# Reading a Nanobody Interface on Ketosteroid Isomerase

The target's chain, as shown here, ends in a phenylalanine, and that exposed aromatic ring is the most distinctive feature of the site. The target is ketosteroid isomerase from Cellvibrionales, and the binder is a nanobody. Every pose and every change in binding described here comes from a computer model judging predicted interfaces; nothing has been measured.

Target: MSISVLENAKPHPARTASMKSIQAVESKDRESWLSMWHPDGIIEDPVGVSPLNPEGDGHQGIEKITAFYDNVIANSNTHFHIRESFACGNECANVGTITGKTEDGSVTRCELVMVYKVDDDGKVLSLRAFWEFDELINDIF

Starting nanobody: DVQLQASGGGSVQAGGSLRLSCVASQNLSSFLYVGWYRQVPGSQRERVALIFLTYIKYAGSVEGRFTISRDNAKNSIYLQMNNLKPEDSAVYYCRAVRGRSYWGQGTQVTVSS

Modelled complex:
Amino acid sequence: MSISVLENAKPHPARTASMKSIQAVESKDRESWLSMWHPDGIIEDPVGVSPLNPEGDGHQGIEKITAFYDNVIANSNTHFHIRESFACGNECANVGTITGKTEDGSVTRCELVMVYKVDDDGKVLSLRAFWEFDELINDIF
Amino acid sequence: DVQLQASGGGSVQAGGSLRLSCVASQNLSSFLYVGWYRQVPGSQRERVALIFLTYIKYAGSVEGRFTISRDNAKNSIYLQMNNLKPEDSAVYYCRAVRGRSYWGQGTQVTVSS
Repeated sequence: MSISVLENAKPHPARTASMKSIQAVESKDRESWLSMWHPDGIIEDPVGVSPLNPEGDGHQGIEKITAFYDNVIANSNTHFHIRESFACGNECANVGTITGKTEDGSVTRCELVMVYKVDDDGKVLSLRAFWEFDELINDIF
Repeated sequence: DVQLQASGGGSVQAGGSLRLSCVASQNLSSFLYVGWYRQVPGSQRERVALIFLTYIKYAGSVEGRFTISRDNAKNSIYLQMNNLKPEDSAVYYCRAVRGRSYWGQGTQVTVSS
């Protein structure tokens, strides 16, 4: 699918981390994906209070990040299409669409912004995903 | 490779209740979302209820009367159906999704007036 926007953009550590994350998710490469994370990292997906995270505190630390992979990523058939990418400081914001397919040919779509933040070694400190819960639910039901 | 076994259907009078069960042959917690659907012969299968991770959604026609739940320890999905109406008569199918859809064989619900 399409990460050519990321490949053709100016190199940046957070953009590179986002590219590697996308590739690991699409190929279901659990070990590569988990190895990218700082042990104190956090996933917020979606950001803030939502039906999926009523406390709004995200998935903090490697134990919860591993559970996120095993419960969400591993159980999905997810593909990414990135239309725009903006790198600033130690962060990169990617704008795009996540699609999911089932064997009956159904396609789900989630429009979002994903922001990756990395440390000096390129380990991911946070992933903040901005998407609207009700829009996804209306699409998958 | 994954089997879903639906049960609990039957005949009841309008206003009555039924509880449907669906037992999965594998760890239910590994499924991205689960749900119940229903179909009247000759019609398209329609949505009844969905659990997506921790979130629950119902079709408007059953909201307030039906309750979907899951019990991961028993690998089971349930549909508690209260205040049943004749228009609820259908074959009810459970669905579990993990990279693909798995469907139960269906269980008949018949509500007489």

Numbering is sequential along each chain shown, not an antibody scheme.

## The chain end and its surroundings

The closing phenylalanine is F141. Beside it lie I137 and I140, then L52, P51 and F133, which together make a greasy surface. A more polar flank runs through N75, T102, E103 and D104. In the starting pose, the binder's CDR2 covers the greasy part with L50, F52, L53, Y55 and K57, while Y33 of CDR1 rests on I140. On the flank, R100 of CDR3 lies against E103.

Each step below substitutes residues in the incumbent, the best design so far. A step is carried forward only if its predicted binding is stronger; otherwise the next one returns to the same incumbent. Where the model cannot settle on a pose, there are no new contacts to read.

Step one is K57N/R95F. In the incumbent, K57 in CDR2 lies along the target's I137 and F141, while R95 in CDR3 has no steady contact. Predicted binding is far weaker, and the pose is lost. Asparagine is shorter than lysine and uncharged, so it may cover I137 and F141 less well, though R95F could share the blame.

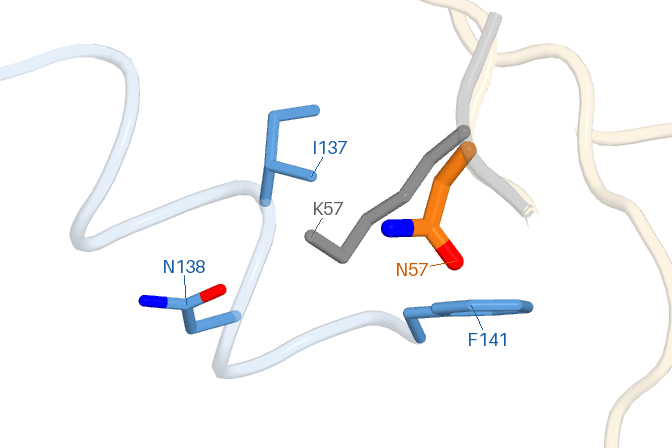
K57N beside the target's I137, N138 and F141, with the old side chain gray, the new one orange, the target blue, and the variant laid onto the earlier design's pose. Only one of the repeated predictions is pictured each time, with dashes for its possible hydrogen bonds; a bond that most other predictions lack is treated as absent in the text.

Step two is Y55R/S101P. Y55 in CDR2 sits against P51, F133 and I137, and S101 in CDR3 lightly meets T102 and D104. The pair makes predicted binding far weaker, with no trustworthy pose. A likely factor is that arginine trades an aromatic ring for a charge on a greasy patch.

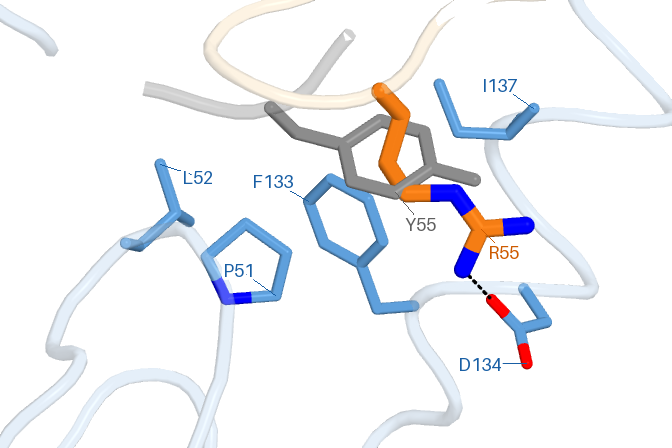
Y55R near the target's P51, L52, F133, D134 and I137.

Step three is K57H/G99K. K57 again covers I137 and F141; G99 in CDR3 makes slight contact with N75, K101, T102 and E103. Far weaker predicted binding follows, and the complex is no longer placed reliably. G99K puts a long side chain where glycine has none, which may crowd the flank, but K57H changes at the same time.

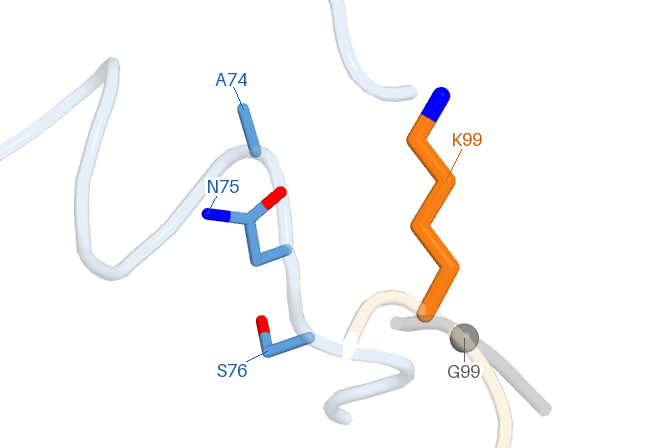
G99K near the target's A74, N75 and S76.

## Between P51 and N75

Step four is L32F/Y55P. L32 in CDR1 grazes V72 and N75, and Y55 holds its place on P51, F133 and I137. Predicted binding drops far below the incumbent's, and no dependable pose remains. Proline cannot supply tyrosine's aromatic surface, which probably matters here; the effect of L32F cannot be separated.

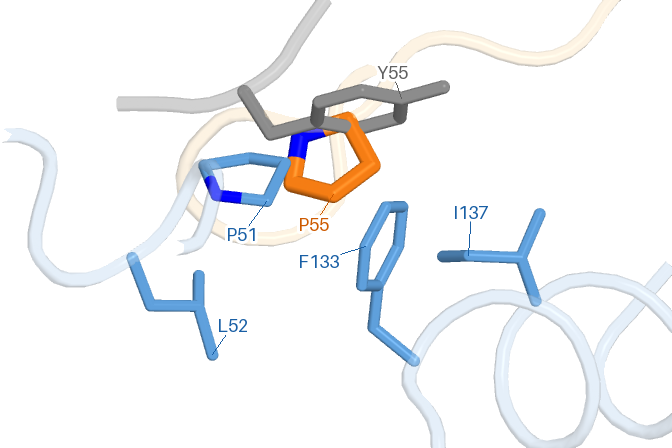
Y55P near the target's P51, L52, F133 and I137.

Step five is Y58K/R98F. Y58 in CDR2 has a glancing contact with F141, and R98 in CDR3 has one with N75. The result is far weaker in predicted binding, again without a usable pose. One possible reason is that phenylalanine offers polar N75 only a greasy ring.

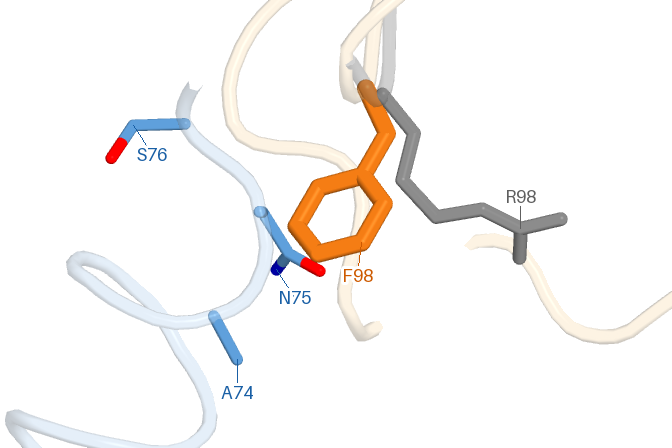
R98F near the target's A74, N75 and S76, with the variant laid onto the earlier design's pose.

Step six is F52Y/Y55K, two neighbours in CDR2. F52 is buried among L52, L136, I137 and I140, and Y55 covers P51, F133 and I137. With both changed, predicted binding is far weaker and the pose dissolves. Both substitutions add polarity to a greasy area, a plausible cause that cannot be assigned to either one.

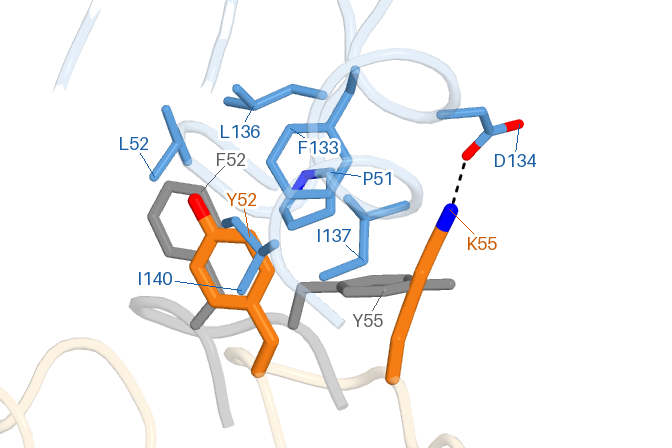
F52Y and Y55K among the target's P51, L52, F133, D134, L136, I137 and I140.

Step seven is L32N/S101A. L32 lightly meets V72 and N75; S101 does the same with T102 and D104. Predicted binding is once more far weaker, with nothing reliable to read at the interface. L32N gives up greasy surface and S101A gives up a hydroxyl, and either loss could contribute.

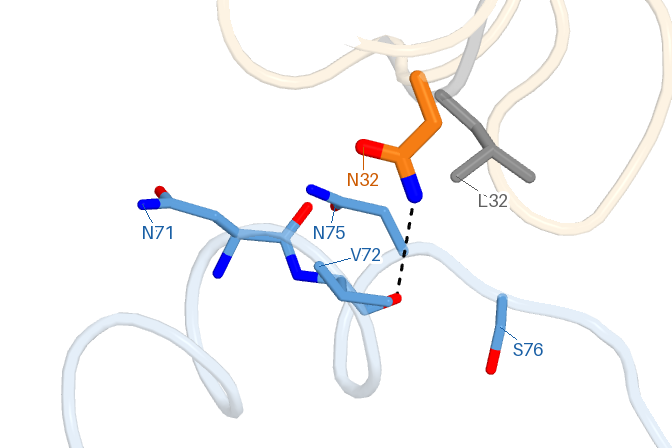
L32N near the target's N71, V72, N75 and S76.

## The L52 edge and the chain end

Step eight is L53F/T54N in CDR2. L53 rests on L52 and V72, and T54 skims P51 and L52. Predicted binding is stronger, and the double variant becomes the incumbent. F53 now lies against L52 and N71, while N54 keeps only a slight touch on P51. Elsewhere, F52 loses its contact with L136 and R100 its contact with E103. Phenylalanine's larger greasy surface probably suits L52, though the two substitutions are not tested apart.

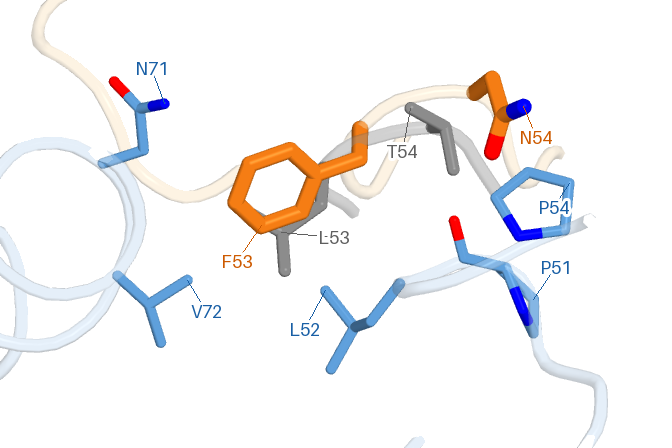
L53F and T54N near the target's P51, L52, P54, N71 and V72.

Step nine is N54D/A59W. N54 has only its slight contact with P51, and A59, also in CDR2, has one with F141. Predicted binding is stronger again, and this design is carried forward. D54 has no steady target contact, whereas W59 lightly reaches I137, N138 and I140. Y33 now lies against F141, and both Y33 and Y37 hydrogen-bond to its backbone; L50 and K57 lose their contacts with F141. Tryptophan's broad ring may help cover the chain end, but N54D's share is unknown.

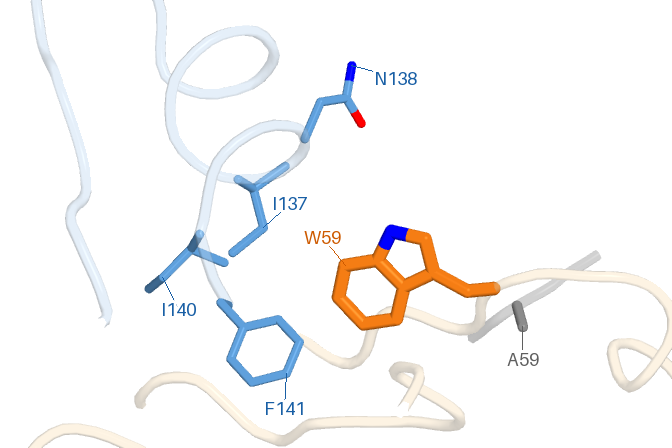
A59W near the target's I137, N138, I140 and F141.

## The polar flank

Step ten is R98N/R100K in CDR3. R98 lies against N75, and R100 lies against E103 and forms a salt bridge with it. Predicted binding is stronger, so the pair joins the incumbent. N98 still meets N75 and K100 still meets E103, although the salt bridge is no longer seen. S101 gains contact with T102, while S30 loses a backbone hydrogen bond to N75. These mixed changes do not clearly explain the gain.

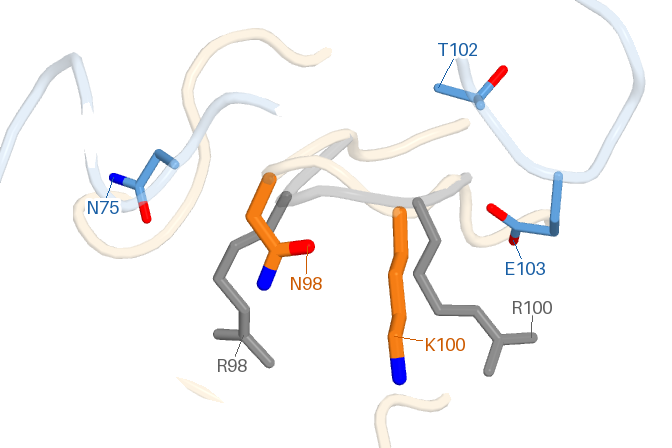
R98N and R100K near the target's N75, T102 and E103.

Step eleven is L32T/F53E. L32 brushes N71, V72, N75 and S76; F53 covers L52, N71 and V72. Predicted binding is far weaker, and the pose cannot be trusted. Glutamate puts a negative charge where L52 and V72 offer only greasy surface, a likely but not isolated cause.

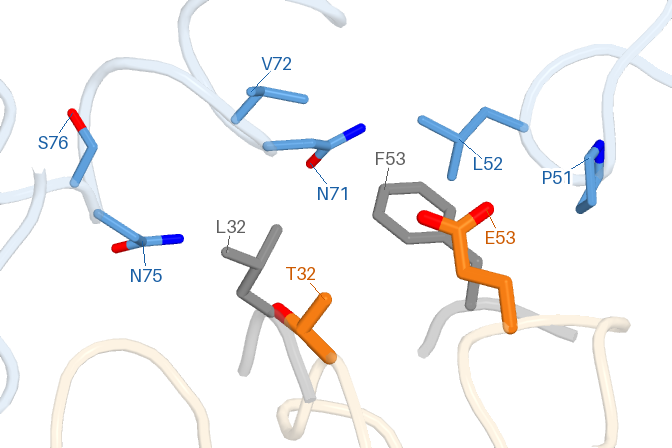
F53E and L32T near the target's P51, L52, N71, V72, N75 and S76.

Step twelve is F52Y/N98R. F52 sits among L52, F133, I137 and I140, and N98 lies against N75. Predicted binding is far weaker, yet this time the pose survives. Y52 and R98 keep the same neighbours, and S30 regains its backbone hydrogen bond to N75. The contacts therefore do not explain the loss.

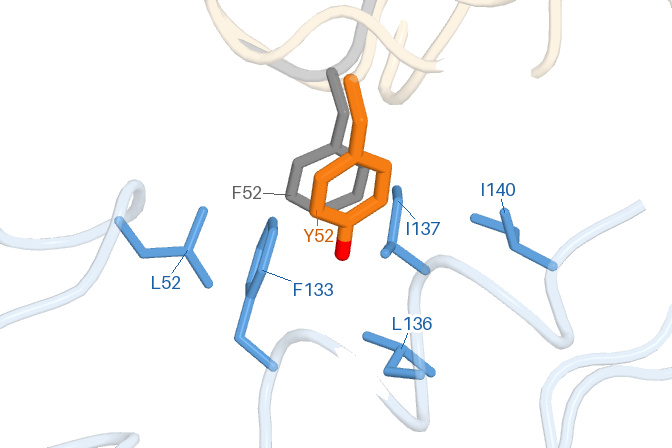
F52Y among the target's L52, F133, L136, I137 and I140.

## The greasy centre

Step thirteen is F52W/K57L. F52 keeps its four greasy neighbours, while K57 lies on I137 and hydrogen-bonds to N138. Far weaker predicted binding results, with no firm pose. Leucine cannot make K57's hydrogen bond, and tryptophan may be too large for F52's place; the pair leaves both possibilities open.

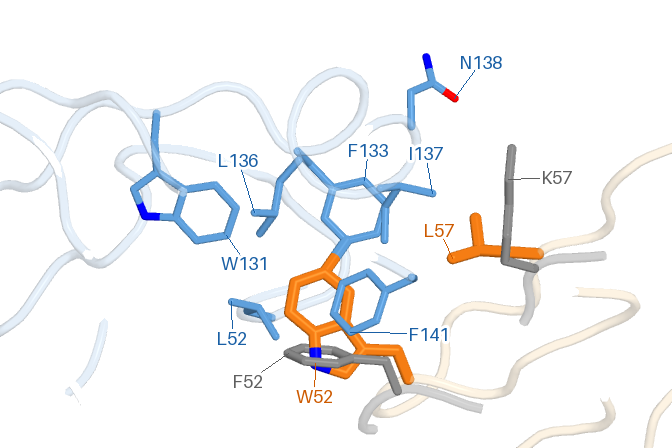
F52W and K57L near the target's L52, W131, F133, L136, I137, N138 and F141.

Step fourteen is F52R/Y55F. F52 and Y55 cover adjoining ground, meeting at F133 and I137. Predicted binding is far weaker and the pose is lost. A charge in F52's greasy surroundings is a likely problem. Y55F keeps the ring and removes only a hydroxyl, so its own effect remains unclear.

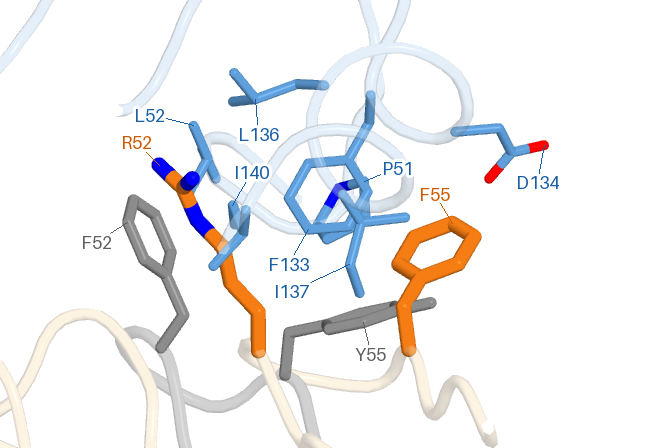
F52R and Y55F among the target's P51, L52, F133, D134, L136, I137 and I140.

Step fifteen is L32V/L50V. L32 lightly meets N71, V72, N75 and S76, and L50 in CDR2 lightly meets I137 and I140. Even these mild substitutions leave predicted binding far weaker and the pose unsettled. Valine is smaller than leucine, so some greasy contact may be lost, but such slight contacts hardly account for so large a drop.

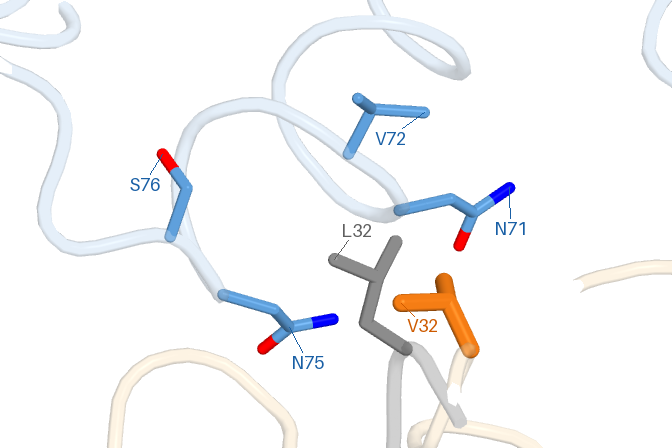
L32V near the target's N71, V72, N75 and S76.

## The strand edge and F141

Step sixteen is L32Y/S101Y. L32 has the same light contacts; S101 lies against T102, hydrogen-bonds to D104, and makes a backbone hydrogen bond to E103. Predicted binding is far weaker, without a reliable pose. Tyrosine is much bulkier than serine and may not fit so close to the strand, though L32Y is also present.

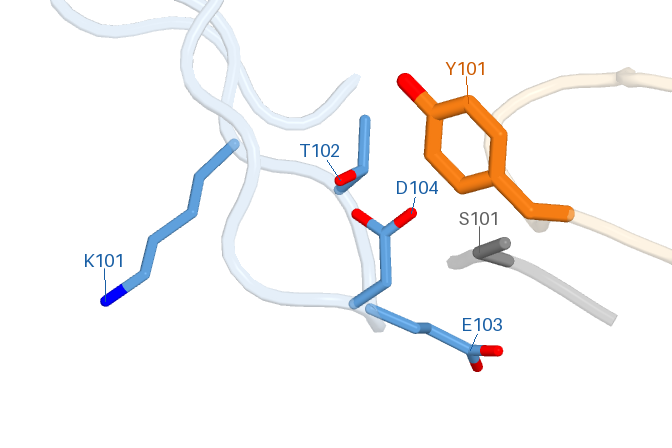
S101Y near the target's K101, T102, E103 and D104.

Step seventeen is Y55R/V97R. Y55 covers P51, F133 and I137, and V97 in CDR3 slightly touches T102. Predicted binding is again far weaker, and the pose gives way. The loss of Y55's ring to a charged chain is a reasonable suspect, with V97R as a second.

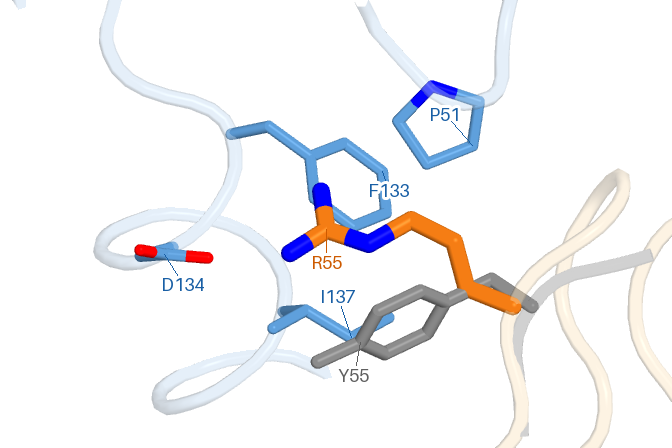
Y55R near the target's P51, F133, D134 and I137, with the variant laid onto the earlier design's pose.

Step eighteen is Y33H/N98R. Y33 lies on I140 and F141 and hydrogen-bonds to the backbone of F141; N98 rests on N75. The pair is far weaker in predicted binding, though its pose can be read. H33 only grazes I140 and F141, and its hydrogen bond is gone. R98 still meets N75, and S30 regains its backbone bond there. F52 loses L52, R95 loses its hydrogen bond to S106, and S101 loses T102. Histidine's smaller ring may cover the chain end less fully.

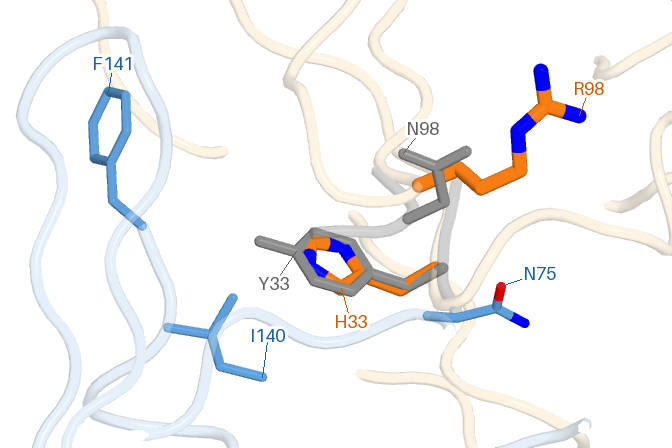
Y33H and N98R near the target's N75, I140 and F141.

## What this target wants from a binder

The overall best is the design from step ten. It carries L53F, T54D, A59W, R98N and R100K, and its predicted binding is far stronger than the starting design's.

Final nanobody: DVQLQASGGGSVQAGGSLRLSCVASQNLSSFLYVGWYRQVPGSQRERVALIFFDYIKYWGSVEGRFTISRDNAKNSIYLQMNNLKPEDSAVYYCRAVNGKSYWGQGTQVTVSS

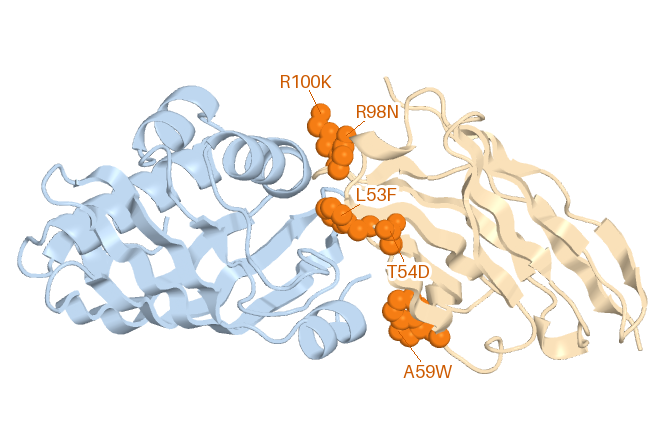
The whole final complex, with the target pale blue, the binder pale orange, and the side chains that differ from the start shown as orange spheres.

The predictions favor a greasy, aromatic CDR2. F52 belongs among L52, F133, I137 and I140: tyrosine, tryptophan and arginine there all accompany large losses. Y55 suits P51, F133 and I137, and charged residues or proline look like poor replacements. At position 53, phenylalanine appears in a gain and glutamate in a loss. W59 may add cover near the chain end.

Around F141, the predictions favor tyrosine at 33 and a long, charged lysine at 57, which also reaches N138. On the polar flank, they favor small, polar S101 beside T102, E103 and D104, where R95 also pairs with D104. N98 looks preferable to arginine beside N75, and K100 serves next to E103. Glycine at 99 and leucine at 32 are best left alone.

Most of these lessons keep a doubt, because every step changes two residues at once. The safest reading is to keep charge out of the greasy centre, bulk away from the strand edge, and the aromatic cover over the chain end intact.